An acidic protein surface poses a particular problem for a binder: carboxylates hold water tightly, and covering them is costly unless they receive new partners. The target here is an acyl carrier protein from an unclassified Streptomyces, possibly a single domain of it. The site consists of helices and loops in which acidic and nonpolar side chains lie close together, and the binder is a nanobody. All structures and outcomes below are computed predictions, and none comes from an experiment.

Target sequence: MSEPAVSVIDGVLEEVATSFGLASVSIDDSFVDLRVNSVAVLRLMAALEKRFDIPLDLVDLFQAQAVDDLVELVTSSLDQRNGE

Starting nanobody: QVQLQESGGGLVQAGGSLTLSCAVSGLIFSIRRLGWFRQAPGKEREFVAAISWTVSTTYYTDSVKGRFTISRDNAKNTVFLQMNSLKPEDTAVYYCAAAEKSILLKYFGPDSVDYWGQGTQVTVSS

Co-folded model of the target and the binder:
Amino acid sequence: MSEPAVSVIDGVLEEVATSFGLASVSIDDSFVDLRVNSVAVLRLMAALEKRFDIPLDLVDLFQAQAVDDLVELVTSSLDQRNGE
Amino acid sequence: QVQLQESGGGLVQAGGSLTLSCAVSGLIFSIRRLGWFRQAPGKEREFVAAISWTVSTTYYTDSVKGRFTISRDNAKNTVFLQMNSLKPEDTAVYYCAAAEKSILLKYFGPDSVDYWGQGTQVTVSS
């Protein structure tokens, strides 16, 4: 009974936490300091692409300012995959 | 706090093209989403297109997909709407719109808009 957007939010939070070794992550958390770790960013991109079966653009991950930008990226890629 | 100024509207024949611009000024760093709405005579203001101010995501209403392209130039604090293959039903006042909240682009609607521009008229003649 979860909506697709809620499932996307939870999945993104989990993959950010895992890729950066964080105990927890909030959608409003800044990504600016996290994205300095380029190895973790590459790991995150691969994890999101695998989890959601989507392509992402690495430039977008380095331009994201908050975790919610990652939710927007995943949502947009899912919509494009599904013909929206 | 944030000002939006549209330009580029005008009269164009069906099948033609126009580029609308929206200059953003004021507390620009508070803006997360920008977009375009339009209002035809006797109709409610409707969503046309939206863009994230940070990442490269865009979203379009179905009737403009493949014909309109929204883009931005953050160095110039400007959002654009390239309108190709224009139809008489595209005739409307076009409004630039901005939101401070992080809203998924596909849910960007009039009630989520924090700032509106003054509007620019686009008239497509047959």

Numbering runs sequentially along each chain, without an antibody scheme. Mutations are always in the nanobody, and each variant is compared with its parent, the best design up to that point. Initially, the nanobody's R32 and R33 in CDR1 pair with target aspartates, while CDR2 and CDR3 add hydrogen bonds, packing and a further salt bridge.

## Variant 1

S102→N, L105→F and K106→W all alter CDR3. In the parent, S102 hydrogen-bonds to target D68, L105 holds target E72 through packing and a backbone hydrogen bond, and K106 forms a salt bridge with target D79.

The combination is predicted to be severely damaging. No reliable pose emerges, so the loss cannot be traced to a particular mutation.

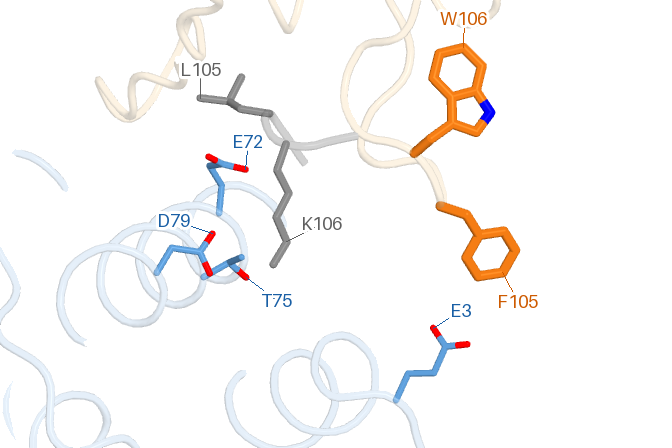
K106→W and L105→F overlaid on the parent's pose near target E3, E72, T75 and D79, with old side chains gray, new ones orange and target residues blue. The close-ups each come from a single predicted structure, whose polar contacts are dashed; the text goes by what most predictions agree on, which may be fewer bonds.

## Variant 2

CDR2 receives S52→N, V55→I and T57→I. S52 only grazes target D69, and V55 packs against target D60, A64, D69 and L73. T57 hydrogen-bonds to target E72 and lies against E72, L73 and S76.

Computed binding is essentially unchanged, and the parent stays. N52 hydrogen-bonds to target D69 and E72, the nanobody's R33 gains a salt bridge to E72, and I55 packs on Q63, D69 and L73. However, I57 lacks the threonine's hydrogen bond, and the nanobody's S56 loses its bonds to target D60. Gains and losses may cancel.

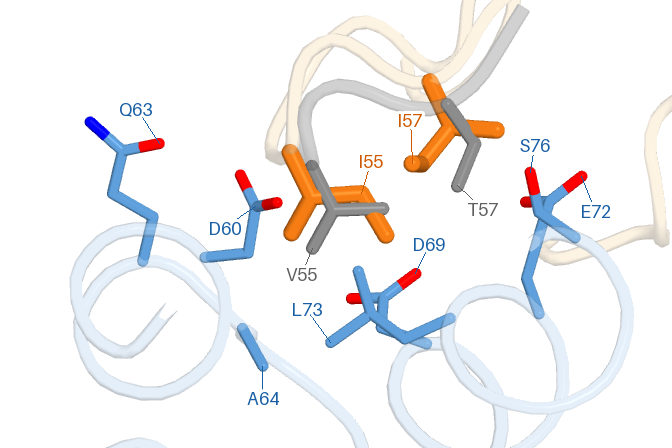
V55→I and T57→I with target D60, Q63, A64, D69, E72, L73 and S76.

## Variant 3

This variant combines S52→F, T54→A and K106→R. S52 lies at the edge of target D69, T54 hydrogen-bonds to D69 and packs on Q65, and K106 pairs with target D79.

Computed binding drops sharply, leaving no dependable pose. A phenyl ring might crowd the carboxylate near position 52, but its effect is not separable from the others.

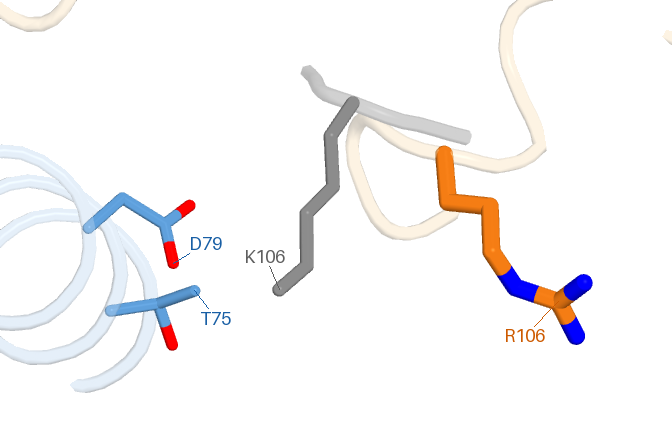
K106→R overlaid on the parent's pose near target T75 and D79.

## Variant 4

T57→I, L105→P and K106→I replace the residues that hydrogen-bond to target E72 and pair with target D79.

The modelled interface deteriorates greatly, and the complex cannot be placed with confidence. Isoleucine has neither a hydroxyl nor a charge, while proline lacks a backbone NH and restricts the loop. Removing these donors together plausibly leaves the carboxylates poorly satisfied.

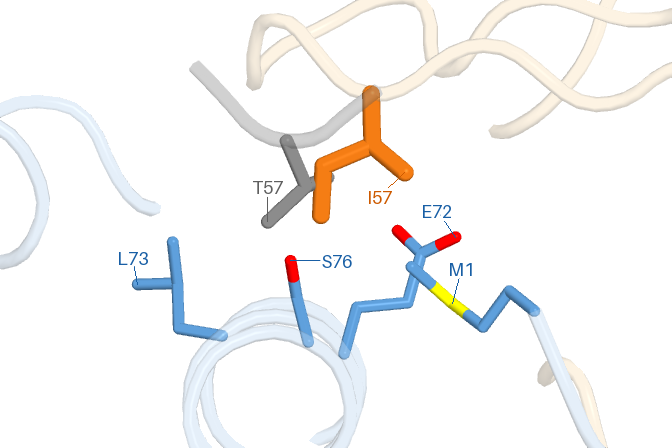
T57→I with target M1, E72, L73 and S76.

## Variant 5

T54→I in CDR2 accompanies L104→V and L105→F in CDR3. T54 contacts target Q65 and D69, L104 packs on target E72 and T75, and L105 engages E72.

This set is predicted to be damaging. Its pose is too uncertain to interpret, so the contacts do not explain the decline.

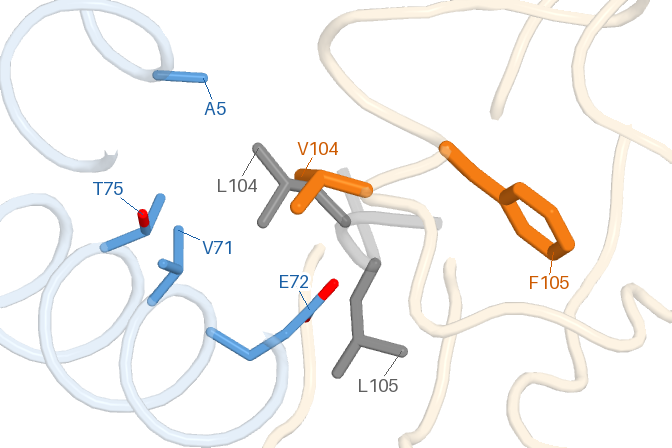
L104→V and L105→F with target A5, V71, E72 and T75.

## Variant 6

T54→D is tested alone, replacing the hydroxyl that hydrogen-bonds to target D69 with a carboxylate.

Computed binding goes down steeply, and no credible pose remains. The likely cause is repulsion between the new aspartate and target D69.

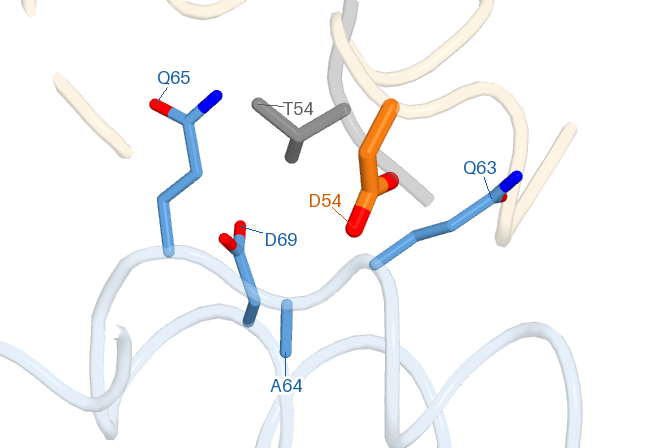
T54→D overlaid on the parent's pose near target Q63, A64, Q65 and D69.

## Variant 7

S52→N, T54→A and K106→W are combined. The original residues provide a marginal contact with target D69, a hydrogen bond to D69 with packing on Q65, and the salt bridge to D79, respectively.

The modelled interface improves, and all three mutations pass into the new parent. N52 hydrogen-bonds to target D69 and E72, A54 retains the packing on Q65, and W106 lies against the target's N-terminal M1, E3 and P4. The nanobody's R33 adds salt bridges to D68 and E72, while its L104 gains target D68 and releases T75. A richer polar network and the broad indole surface probably outweigh the lost bonds, although no mutation is isolated.

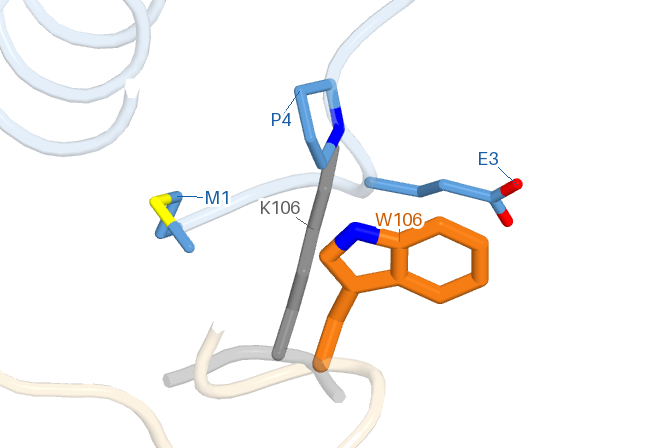
K106→W near target M1, E3 and P4, with the old binder overlaid on the new pose.

## Variant 8

L105→F now appears by itself. The leucine packs on target E72 and hydrogen-bonds to it through the backbone.

The change is predicted to be damaging. F105 finds no lasting contact, and neighbouring L104 loses its packing on target D68, V71 and E72. A new contact between the nanobody's T57 and target S76 does not compensate. The ring appears to unseat this stretch of CDR3.

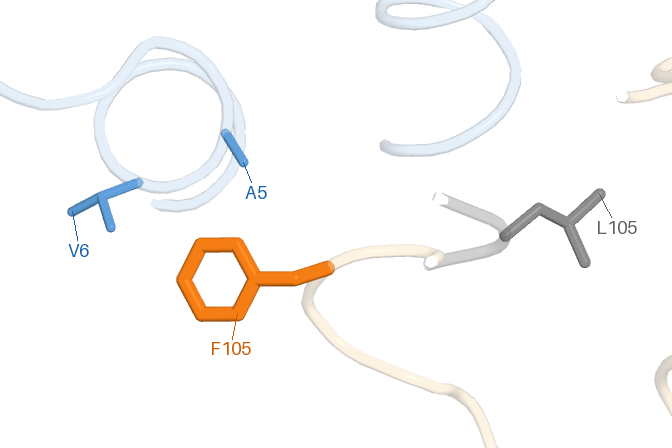
L105→F near target A5 and V6, with the old binder overlaid on the new pose.

## Variant 9

The mutations are A54→D, T57→S and I103→L. A54 packs on target Q65, T57 hydrogen-bonds to target E72, and the I103 backbone bonds to target D68.

A large fall in computed binding follows, with no trustworthy pose. Aspartate at 54 is the leading suspect, given its effect alone in variant 6, but the other mutations may contribute.

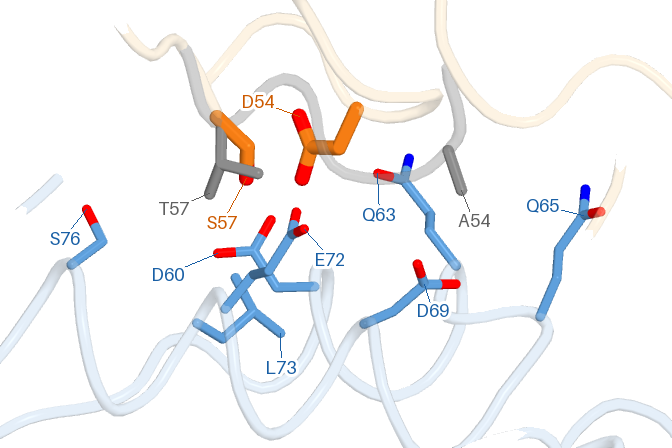
T57→S and A54→D overlaid on the parent's pose near target D60, Q65, D69, E72 and L73.

## Variant 10

F29→S changes a CDR1 residue with no persistent target contact, and T57→I removes a hydroxyl bonded to target E72.

Computed binding goes down. S29 remains uninvolved, and I57 packs on target E72, L73 and S76 without the hydrogen bond. In CDR3, L105 releases E72 and L104 releases D68. The missing hydroxyl may matter, though it is tolerated in the different context of variant 2, and F29 could support the loops indirectly.

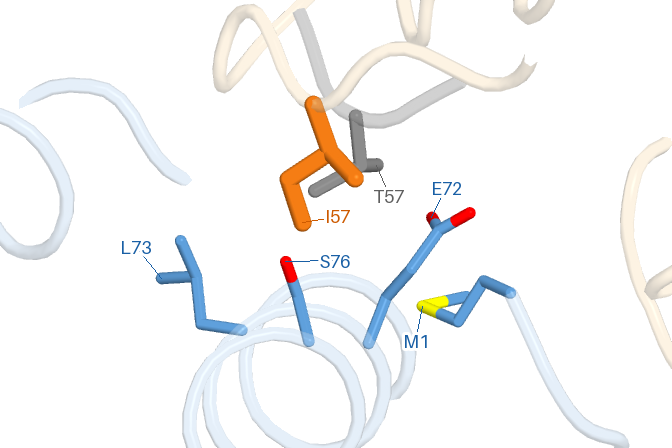
T57→I with target M1, E72, L73 and S76.

## Variant 11

S102→E lengthens and charges a CDR3 side chain that hydrogen-bonds to target D68 and packs on target D28.

The mutation is predicted to be highly damaging, and the pose becomes uncertain. Glutamate would trade a small donor for a negative charge between two aspartates, which presumably repel it.

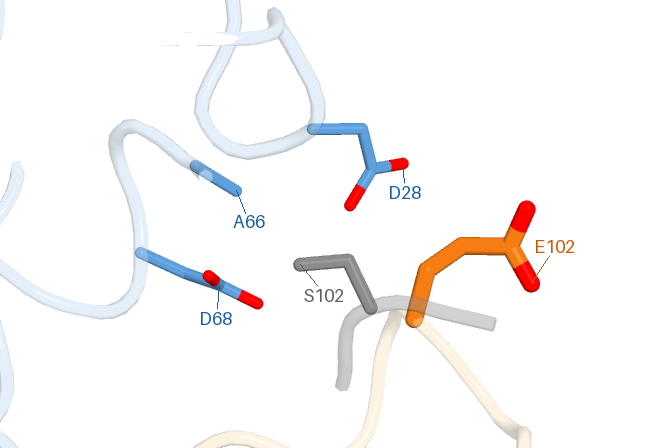
S102→E with target D28, A66 and D68.

## Variant 12

N52→R puts a positive charge in place of the amide that hydrogen-bonds to target D69 and E72.

The modelled interface deteriorates severely and yields no reliable pose. Despite its complementary charge, arginine may be too long for this space, and it could compete with the nanobody's R33 for the same carboxylates.

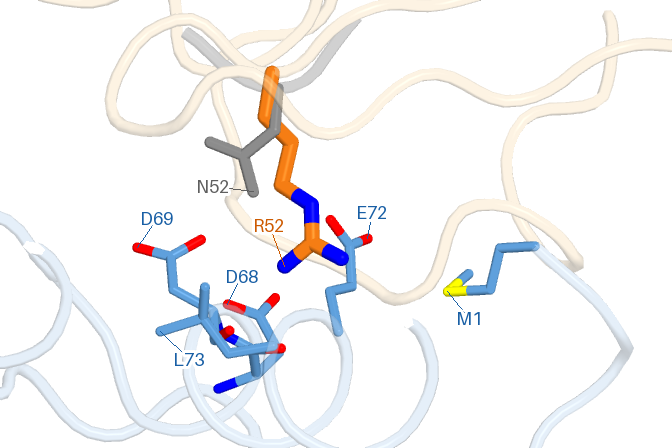
N52→R overlaid on the parent's pose near target M1, D68, D69, E72 and L73.

## Variant 13

L104→I moves the branch point of a side chain that packs against target I27, D68, V71 and E72.

Computed binding declines. I104 merely brushes D68, and the adjacent L105 loses its packing and backbone bond to E72. Since the isomers are similarly hydrophobic, shape is the likely cause: branching near the backbone seems to fit this patch poorly.

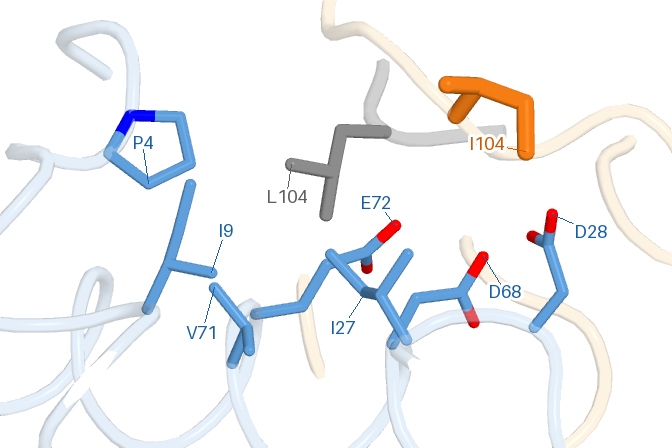
L104→I with target P4, I9, I27, D28, D68, V71 and E72.

## Variant 14

N52→E substitutes a carboxylate for the amide bonded to target D69 and E72.

The predicted damage is large, and no convincing pose is found. Ionized glutamate cannot donate hydrogen bonds and should repel both partners. Together with variant 12, this suggests that position 52 needs a compact, neutral side chain.

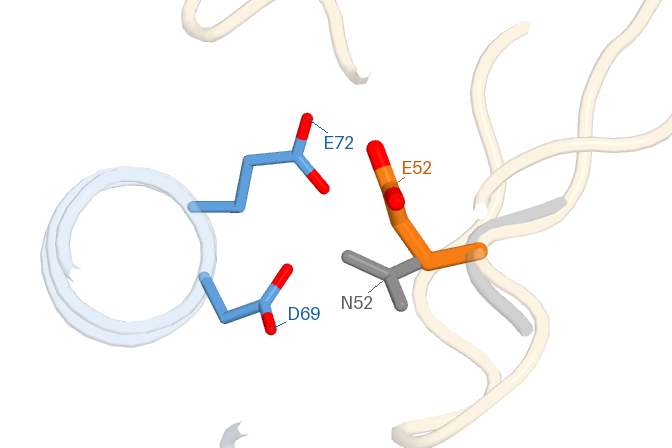
N52→E overlaid on the parent's pose near target D69 and E72.

## Variant 15

R32→Y replaces the CDR1 arginine that forms salt bridges with target D68 and D69.

Computed binding falls markedly, and the pose is no longer well defined. Tyrosine can donate a hydrogen bond but cannot offset the aspartates' charge, which suggests that this ion pairing anchors the complex.

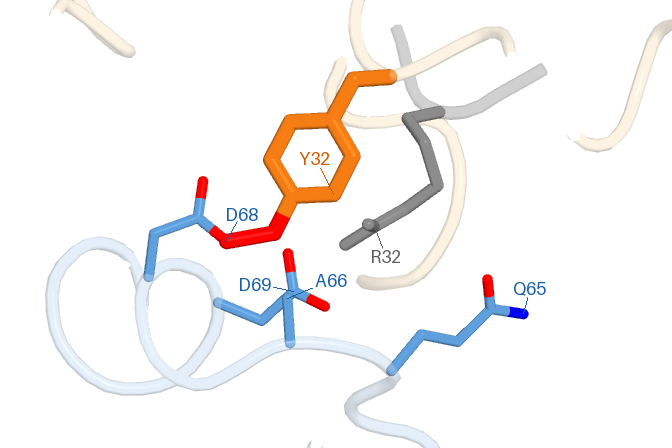
R32→Y with target Q65, A66, D68 and D69.

## Variant 16

I28→T, at a CDR1 position with no regular target contact, is paired with L105→F, at the leucine that engages target E72.

The modelled interface deteriorates. T28 stays out of contact and F105 only skims target P4. The nanobody's L104 loses target D68 and V71, and its R33 loses the salt bridge to D68. The resemblance to variant 8 implicates the phenylalanine.

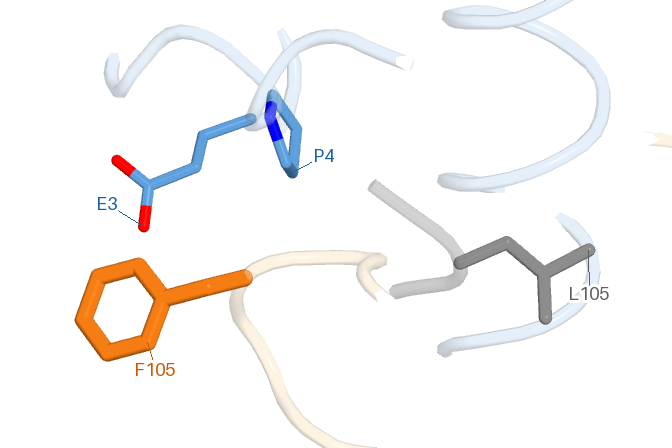
L105→F near target E3 and P4, with the old binder overlaid on the new pose.

## Variant 17

T58→V in CDR2 is joined by I103→V in CDR3. T58 makes only glancing contact with target M1, and I103 bonds to target D68 through its backbone.

The pair is predicted to be advantageous and is carried forward. V58 remains at the fringe of M1, while V103 touches D68 and E72 lightly, without the backbone bond. These contacts do not explain the gain, and neither mutation can be credited alone.

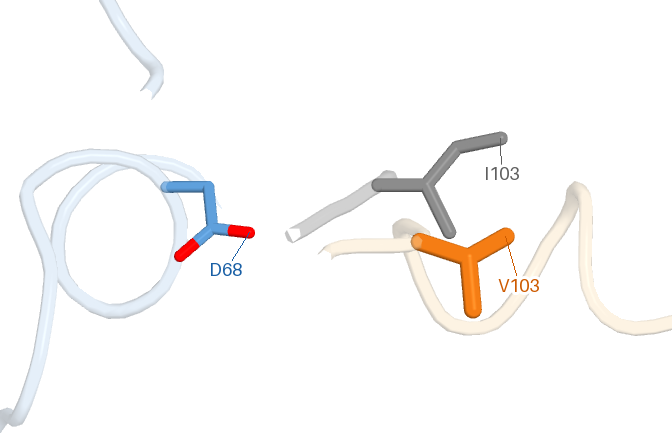
I103→V with target D68.

## Variant 18

S56→G, T57→I and W106→R are introduced together. S56 hydrogen-bonds to target D60 through side chain and backbone, and T57 bonds to target E72. W106 now covers target M1, E3, P4, E72 and T75.

Computed binding goes down substantially. G56 has no stable contact, I57 packs on L73 and S76 but leaves E72, and R106 forms a salt bridge with D79. The nanobody's V55, Y59 and L104 lose packing on target D69, M1 and D68, respectively, although S102 gains some on D68. The recovered salt bridge seems insufficient to offset the combined losses.

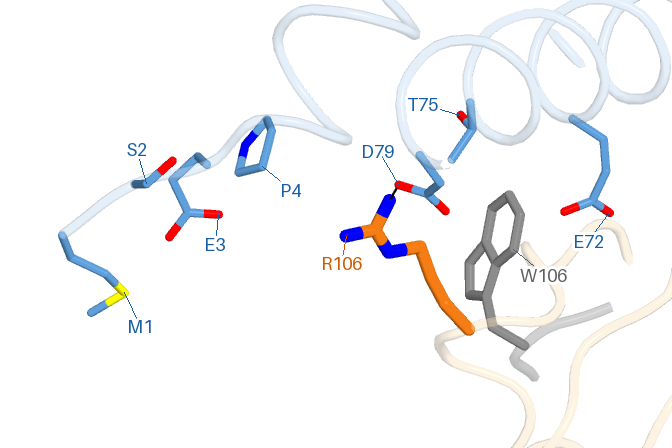
W106→R with target M1, S2, E3, P4, E72, T75 and D79.

## Variant 19

S56→G is made alone, removing the CDR2 serine that hydrogen-bonds to target D60.

The modelled interface improves, and the mutation is retained. G56 makes no sustained target contact, so no new interaction accounts for the gain. Glycine may relax the CDR2 turn or spare D60 the cost of shedding water. The result also points to T57→I, W106→R or their combination as the likelier problem in variant 18.

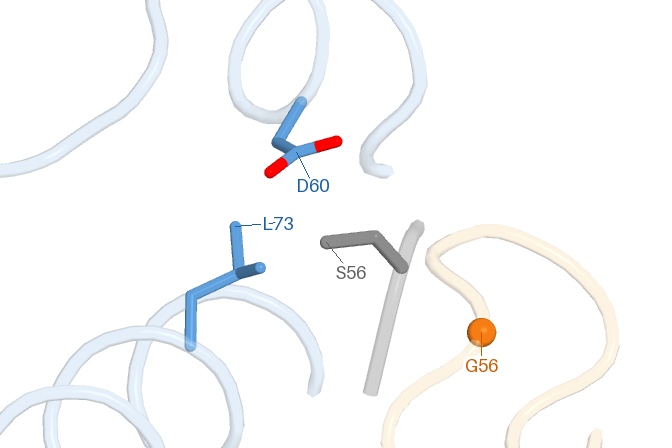
S56→G with target D60 and L73.

## Final design and target preferences

Variant 19 is the best design overall, carrying S52→N, T54→A, S56→G, T58→V, I103→V and K106→W. Its predicted binding is far better than that of the starting nanobody, and its interface is modelled with confidence.

Final nanobody: QVQLQESGGGLVQAGGSLTLSCAVSGLIFSIRRLGWFRQAPGKEREFVAAINWAVGTVYYTDSVKGRFTISRDNAKNTVFLQMNSLKPEDTAVYYCAAAEKSVLLWYFGPDSVDYWGQGTQVTVSS

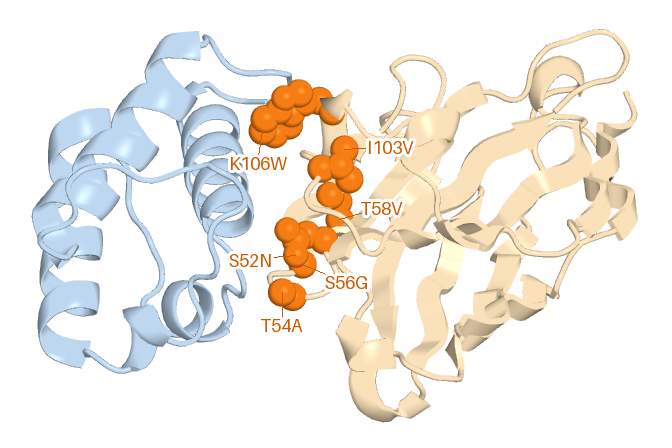
The final complex, with the target pale blue, the binder pale orange and side chains that differ from the start as orange spheres.

The predictions favor a binder that satisfies the target's D68, D69 and E72 with well-placed positive charges and neutral donors. On the nanobody, this means arginines at 32 and 33, asparagine at 52, and small hydroxyl-bearing residues at 57 and 102.

Around this polar centre, the models prefer closely fitted nonpolar side chains. V55 rests on target A64 and L73, L104 reaches target I27 and V71, and L105 supplies packing and a backbone bond to target E72. W106 spreads over the target's N-terminus and adjoining helix, helped by the nanobody's Y59 on target M1 and Y107 on target E3. Alanine at 54 and glycine at 56 are compatible with this arrangement, and bonds to target D60 and D79 appear dispensable.

The predictions disfavor acidic residues at 52, 54 and 102, arginine at 52, tyrosine in place of R32, isoleucine at 104 and phenylalanine at 105. Isoleucine at 57 never appears in an improved design, although it is never tested alone.